User: How does a nanobody grip a largely helical surface where greasy side chains lie among polar and charged ones? My target is the Death on curing protein (Doc toxin) from Emcibacter sp.

Target sequence: MRWNVNLTKNGKKTLSAQLSYIHEQNPNGARRVAMAVALNLQQLAAFPKIGKKGRVAGTRELVIPGTPFIAIYRIKGRRVDVLRVLHSRQKWPR

Starting nanobody: QVQLVQSGGGLVQAGGSLRLSCAASVRDFDLFLVGWYRQAPGKQRELVADIIFKDLSNYADSGKGRFTISRDNAKNTVYLQMNRLKPEDTAVYYCHALNIFNPGESAWGQGTQVTVSS

A model of the two together, with the target as the first chain:
Amino acid sequence: MRWNVNLTKNGKKTLSAQLSYIHEQNPNGARRVAMAVALNLQQLAAFPKIGKKGRVAGTRELVIPGTPFIAIYRIKGRRVDVLRVLHSRQKWPR
Amino acid sequence: QVQLVQSGGGLVQAGGSLRLSCAASVRDFDLFLVGWYRQAPGKQRELVADIIFKDLSNYADSGKGRFTISRDNAKNTVYLQMNRLKPEDTAVYYCHALNIFNPGESAWGQGTQVTVSS
């Protein structure tokens, strides 16, 4: 069974912001991080519960290996909505 | 299914400039890693530059400082501006698009010849 992985408007926005910040310092690093995030988020299509239960009720959190990032997501039927991609040091939900 | 249509290219004297365009027929173009590759006779196809999202670009050493990749997500189009062209830049140039969250969605453009005369 596969879930459809969807990045919400804010999921795309936060991911893009993180990658732009890295790109200013290390363009090749930004590409590597983008691919790592994509690879790990694709796993949610097969294994949507691999992230831990999140700080916000109804969400889950997936640490992206090899990066300082956490994906915040929600399972809604056969869809996985990636709500945010945040640096592990960023405050959430505030 | 992803379809890419290339335009631009042609014959130019060394030191000249060309702009390549690649238009995509997709939804969620902003999720695609899009890039330009080139293949000279007898050589393997090689990356020239690629870009993800609005402005996260990477360049191969061969065109660094002379080539600029950009994208217009409203028009589903990616561009390669090539300045100070050298005869060594002569090749067939291909655009490539890959949905990084659904890799089954990918395609190559048809290719366009760039010829730089001395």

Reply: It has to cover nonpolar surface while giving any buried polar groups partners to replace the water they lose. Every structure and binding outcome here is computed, not measured. Numbering runs sequentially along each chain, with no antibody scheme. All mutations are in the binder, and each mutant is compared with its parent, the best design so far.

User: What is your best estimate: does N to Q at position 58 strengthen, weaken or preserve binding?

Reply: Strengthens it, by this estimate, so this mutant becomes the parent. In CDR2, N58 hydrogen-bonds to the backbone of target N28, whereas the longer glutamine rests against target R31. Binder L56 and N102 also gain hydrogen bonds, which may contribute.

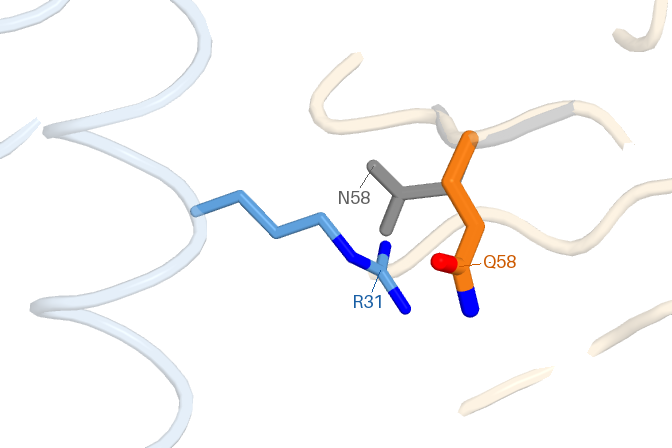
N to Q at position 58 beside target R31, with the old side chain gray, the new one orange and the target blue. Dashes in these pictures mark polar contacts in a single prediction; the discussion ignores those that don't recur across predictions.

User: Does combining D to G at position 50, I to K at 51 and Q to R at 58 enhance affinity?

Reply: No, predicted affinity is greatly diminished, and no reliable binding arrangement emerges. Binder D50's salt bridge to target R31 is removed while two positive charges arrive nearby. Repulsion is plausible, though the three effects cannot be separated.

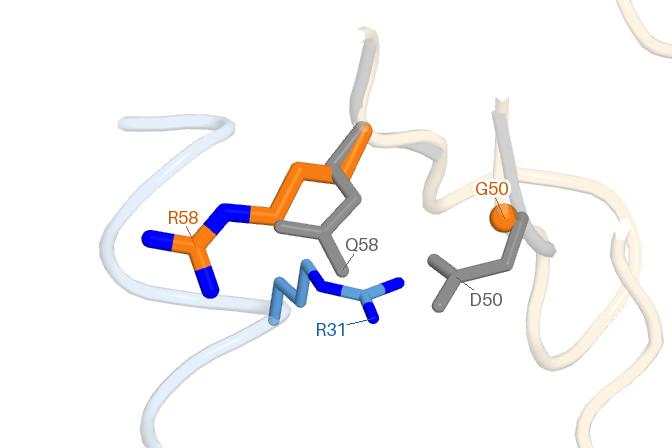
Q to R at position 58 and D to G at 50, overlaid on the parent's pose near target R31.

User: Briefly: I to T at position 52, F to M at 53, S to A at 57, and binding?

Reply: Improves it greatly, as modelled, and all three carry forward. Binder I52 only grazes the target, but threonine hydrogen-bonds to target S20 and lies against H23. Binder M53 covers target S16 and L19 instead of L15 and L19, while position 57 stays peripheral. The nanobody shifts, bonding its Y37 to target R31 and its D50 to target H23, so the benefit may come from the whole rearrangement.

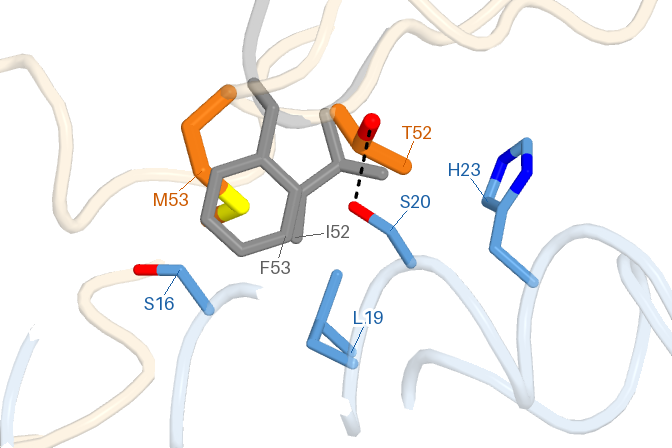
F to M at position 53 and I to T at 52, with target S16, L19, S20 and H23.

User: Would dropping D to L at position 50 from the panel mean missing a better binder?

Reply: No, predicted binding declines sharply, with no dependable pose. The parent's aspartate pairs with both H23 and R31 of the target. Leucine is similar in size but offers neither a hydrogen bond nor a charge.

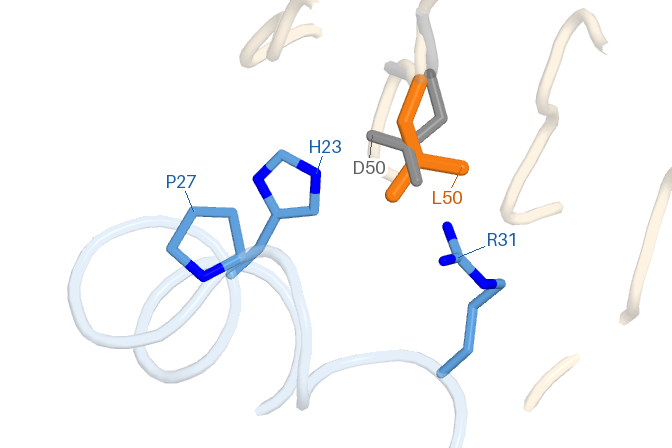
D to L at position 50, overlaid on the parent's pose near target H23, P27 and R31.

User: Is D to K at position 50 an improvement or a regression?

Reply: A large predicted regression, again without a credible complex. Lysine puts a positive charge where aspartate pairs with target R31. Since neutral leucine also fails, losing the carboxylate may be explanation enough.

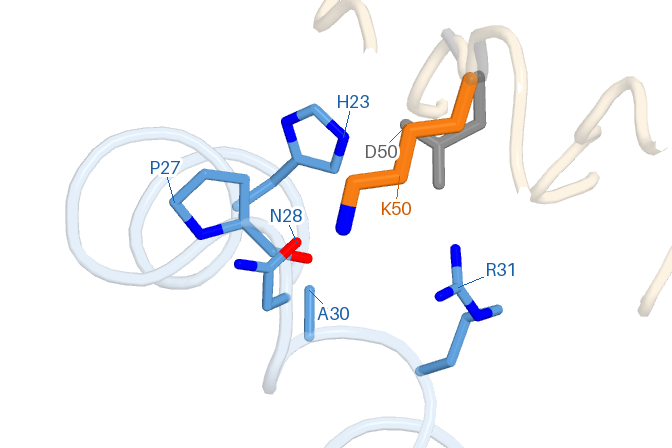
D to K at position 50, overlaid on the parent's pose near target H23, N28 and R31.

User: How do you estimate M to F at position 53, A to S at 57 and I to L at 100 affect binding?

Reply: They weaken it greatly, by this estimate. In CDR3, I100 touches target L15, L19 and A34, whereas leucine sits over M35 and A38. The nanobody moves, and its Y37 and D50 lose their hydrogen bonds. Even conservative mutations can together reposition a binder.

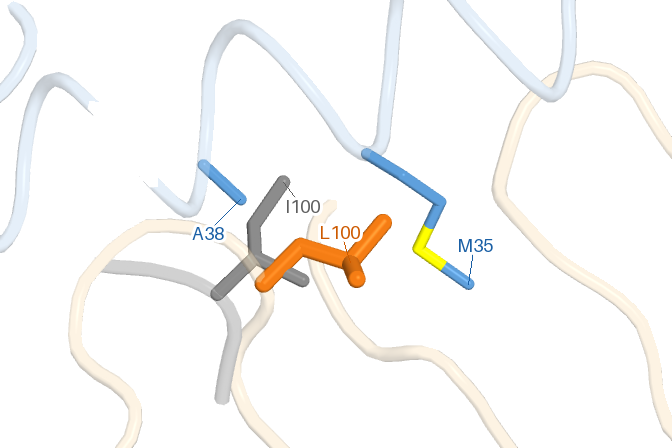
I to L at position 100, with target M35 and A38.

User: Does L to K at position 98 enhance affinity over the parent?

Reply: No, computed affinity is much diminished. In CDR3, L98 lies against target R31, while lysine finds no stable partner. The pose shifts and other contacts with that arginine disappear, suggesting that a positive charge is unwelcome beside it.

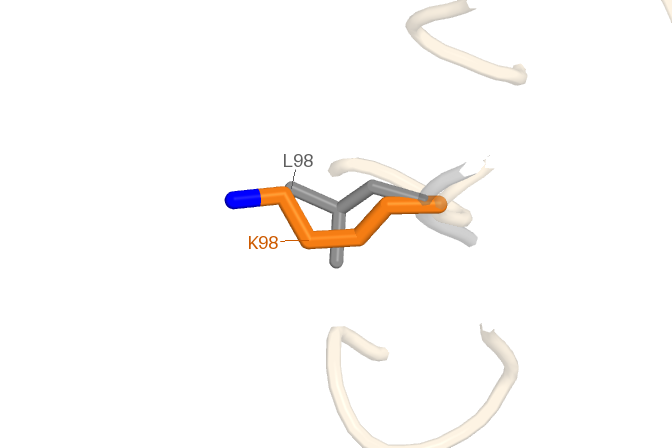
L to K at position 98, with no target residue close enough to draw.

User: Briefly: L to E at position 33, K to I at 54, I to E at 100, and binding?

Reply: Impairs it severely in the prediction, leaving the placement uncertain. In the parent, L33 meets target R31, K54 meets target A17 and S20, and I100 covers a nonpolar patch. Burying glutamate on that patch is probably costly, though it isn't tested alone.

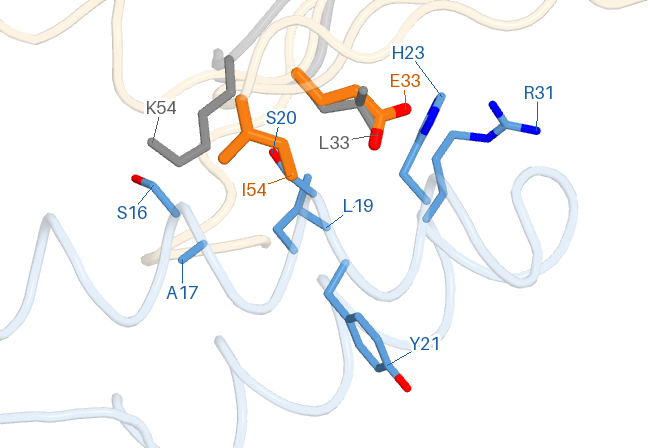
K to I at position 54 and L to E at 33, overlaid on the parent's pose near target A17, S20 and R31.

User: Would I miss a better binder by dropping L to F at position 33, L to D at 56 and H to N at 96?

Reply: Yes, keep this mutant; it is predicted to bind better and becomes the parent. In CDR1, phenylalanine retains leucine's contact with target R31 and adds L19, H23 and A30. Binder position 56 trades contact with target E24 for a hydrogen bond to S20. Binder N96 bonds to target R31, where histidine has no steady partner. Together these seem to outweigh the hydrogen bonds lost by binder Y37 and T52.

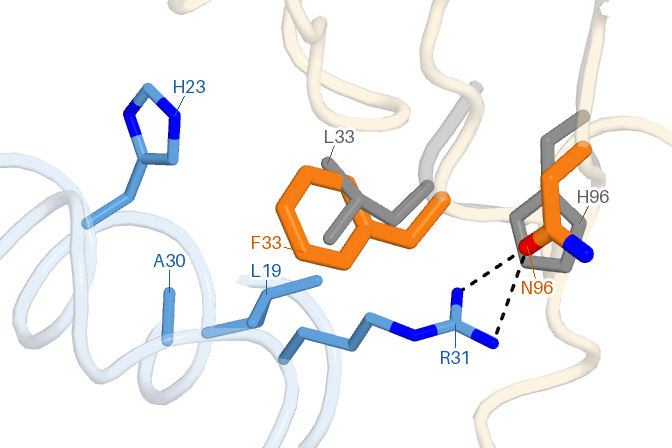
L to F at position 33 and H to N at 96, with target L19, H23, A30 and R31.

User: Is P to I at position 103 an improvement or a regression?

Reply: Neither; predicted binding is on par, so the parent stays. This CDR3 proline touches target A38 and L39. Isoleucine also reaches target M35, but the extra contact brings no clear benefit.

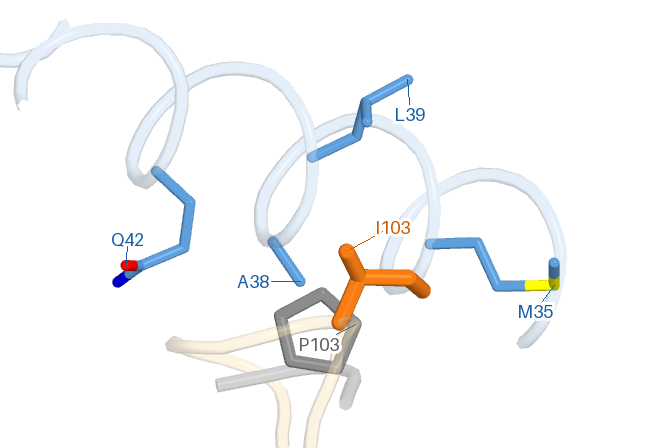
P to I at position 103, with target M35, A38, L39 and Q42.

User: What is your estimate for F to E at position 33, D to N at 56 and N to V at 99?

Reply: Much weaker binding, by this estimate, with no trustworthy pose. Binder N99 only brushes the target, and asparagine at 56 could still form a hydrogen bond. Losing the ring that spans target L19 to R31 is therefore the likeliest cause, though unproven.

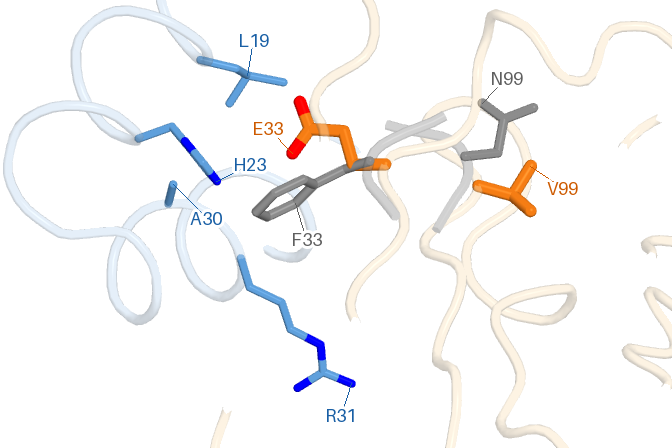
F to E at position 33 and N to V at 99, with target L19, H23, A30 and R31.

User: Do F to A at position 33, T to I at 52 and Q to N at 58 enhance affinity?

Reply: No, expected affinity is far lower, and the complex is unresolved. Alanine cannot fill the ring's space. The other mutations restore starting residues, possibly disturbing binder T52's fit against target L19 and H23, and binder Q58's bond to the target P27 backbone.

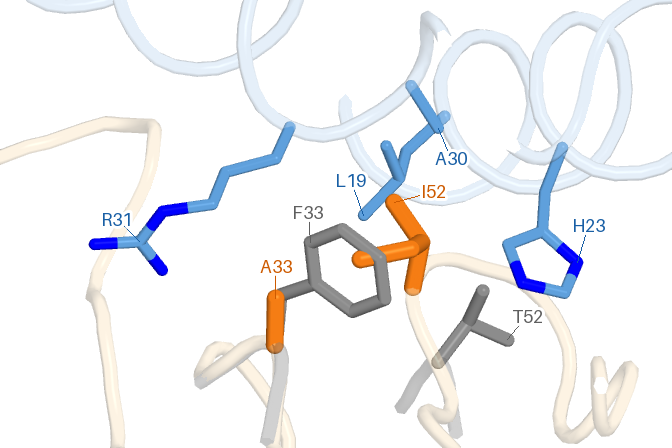
T to I at position 52 and F to A at 33, overlaid on the parent's pose near target L19, H23 and R31.

User: Briefly: F to Y at position 33, N to V at 96, F to I at 101, and binding?

Reply: Impairs it heavily, as modelled, with no convincing fit. Binder F101 nestles among target V5, N6, L7, L15 and L41, a space isoleucine may underfill. Valine cannot keep the side-chain bond to target R31, and tyrosine adds a hydroxyl to accommodate. Any of these could matter.

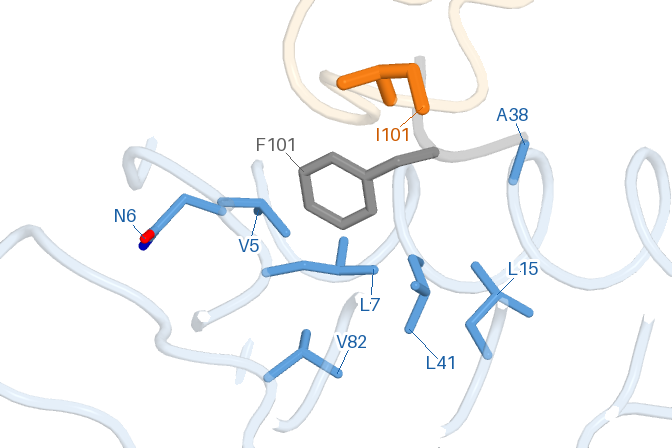
F to I at position 101, with target V5, N6, L7, L15 and L41.

User: Would skipping D to Q at position 28, M to L at 53 and N to L at 102 cost me a better binder?

Reply: No, predicted binding falls steeply. Leucine at 53 keeps target S16 but loses L19, and leucine at 102 gives up a hydrogen bond to target Q42. Position 28 loses only a glancing touch on target K12, so it seems the lesser suspect.

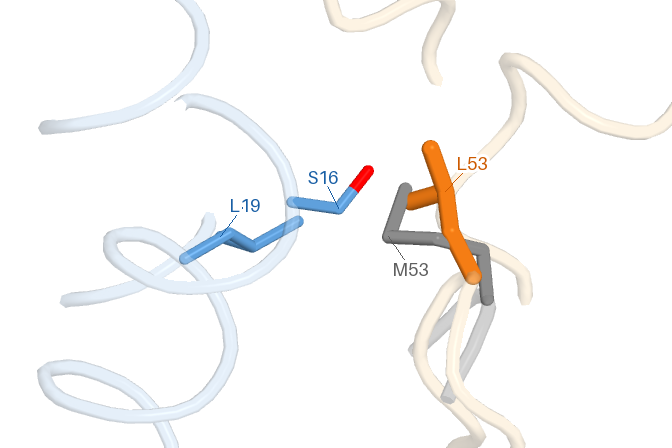
M to L at position 53, with target S16 and L19.

User: Is the mutant with T to S at position 52, Q to Y at 58 and L to Q at 98 an improvement or a regression?

Reply: A predicted regression. Serine loses target L19, tyrosine loses the bond to target P27, and glutamine loses target M35. New hydrogen bonds form with target S20 and R31, however, and binder D50 gains a salt bridge, so the contacts don't fully explain the result.

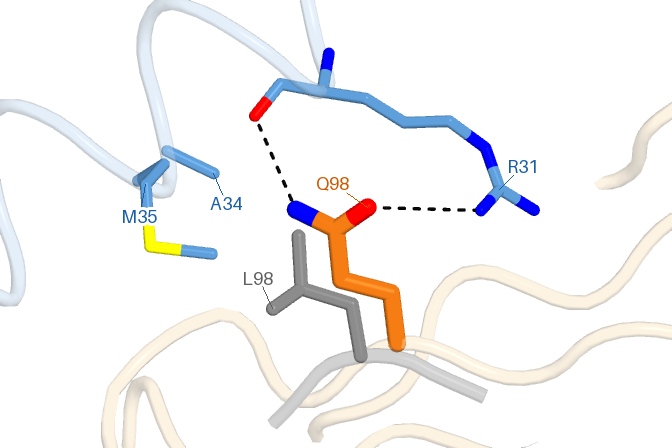
L to Q at position 98, with target R31, A34 and M35.

User: Would you estimate that T to Q at position 52, K to L at 54 and I to Y at 100 strengthen, weaken or preserve binding?

Reply: Weaken it greatly, by this estimate, with no settled pose. Binder T52 and I100 both adjoin target L19, where larger replacements may crowd the interface. Binder K54's contact with target S16 may also suffer.

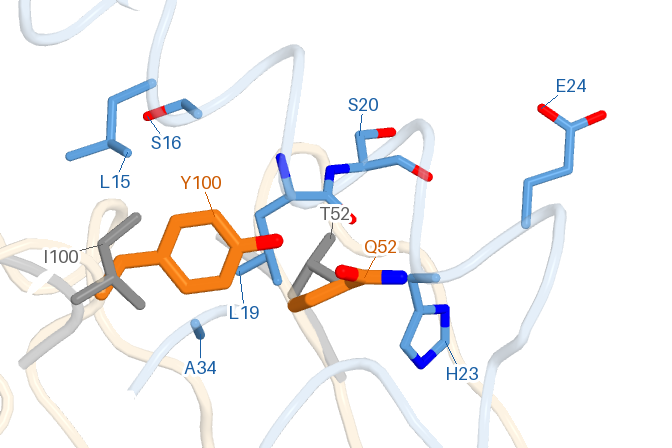
I to Y at position 100 and T to Q at 52, overlaid on the parent's pose near target L15, L19 and H23.

User: Is affinity enhanced by F to A at position 33, A to S at 57 and I to L at 100?

Reply: No, it is predicted to drop sharply, and the nanobody has no reliable placement. Alanine removes the broad aromatic contact, while leucine changes the branching against target L15 and L19. Each mutation appears in another poor mutant, but never alone.

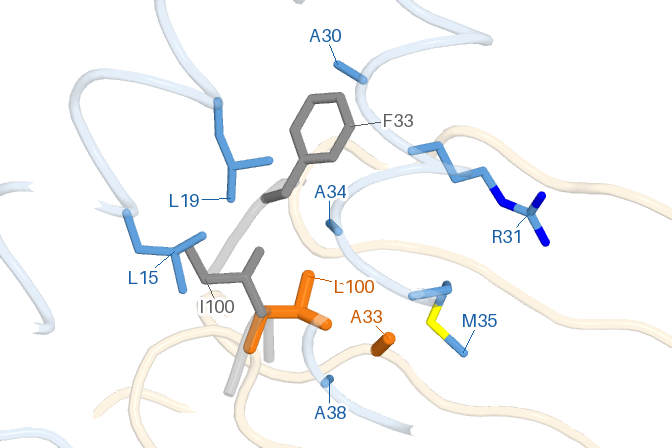
I to L at position 100 and F to A at 33, with target L15, L19, A30 and R31.

User: Briefly: Q to W at position 58 and binding?

Reply: Impairs it greatly, as computed. Tryptophan still touches target P27 but loses glutamine's hydrogen bond to its backbone. Binder F33 also leaves target H23, and binder T52 leaves target L19, suggesting that the bulky ring unsettles nearby packing.

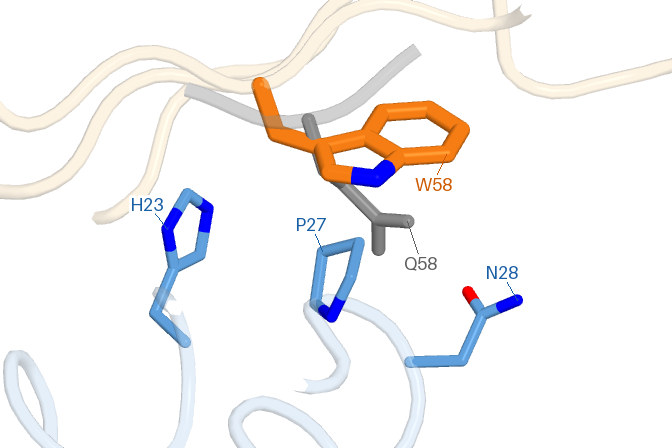
Q to W at position 58, with target H23, P27 and N28.

User: Which design comes out best overall?

Reply: The parent carrying F33, T52, M53, D56, A57, Q58 and N96. It is predicted to bind far better than the starting nanobody, with a confidently modelled interface.

Its sequence: QVQLVQSGGGLVQAGGSLRLSCAASVRDFDLFFVGWYRQAPGKQRELVADITMKDDAQYADSGKGRFTISRDNAKNTVYLQMNRLKPEDTAVYYCNALNIFNPGESAWGQGTQVTVSS

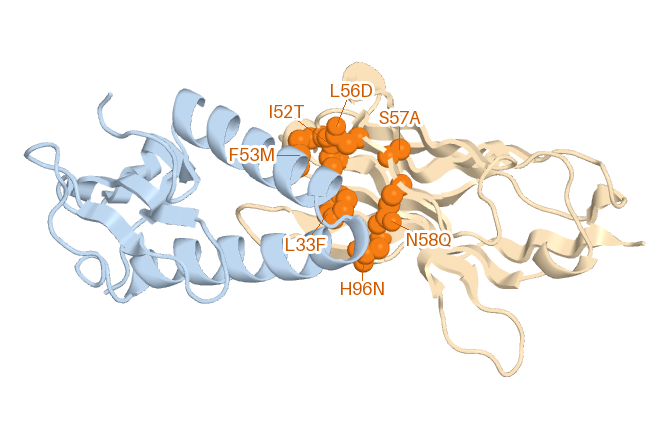
The final complex, with the target pale blue, the binder pale orange and side chains that differ from the start as orange spheres.

User: What does this target want from a binder?

Reply: The predictions favor closely fitted nonpolar side chains: binder F33 across target L19, H23, A30 and R31, binder M53 and I100 on target L19, binder L98 against target R31 and M35, and binder F101 among target L7, L15 and L41.

Around these, they favor a compact T52 and modestly sized polar partners, with binder D50, D56, Q58, N96 and N102 hydrogen-bonding to target H23, S20, the P27 backbone, R31 and Q42, respectively.

Single mutations argue against replacing the carboxylate at 50, placing lysine at 98 or putting tryptophan at 58. Less directly, combined mutations argue against shrinking or charging position 33 and reshaping 100 or 101.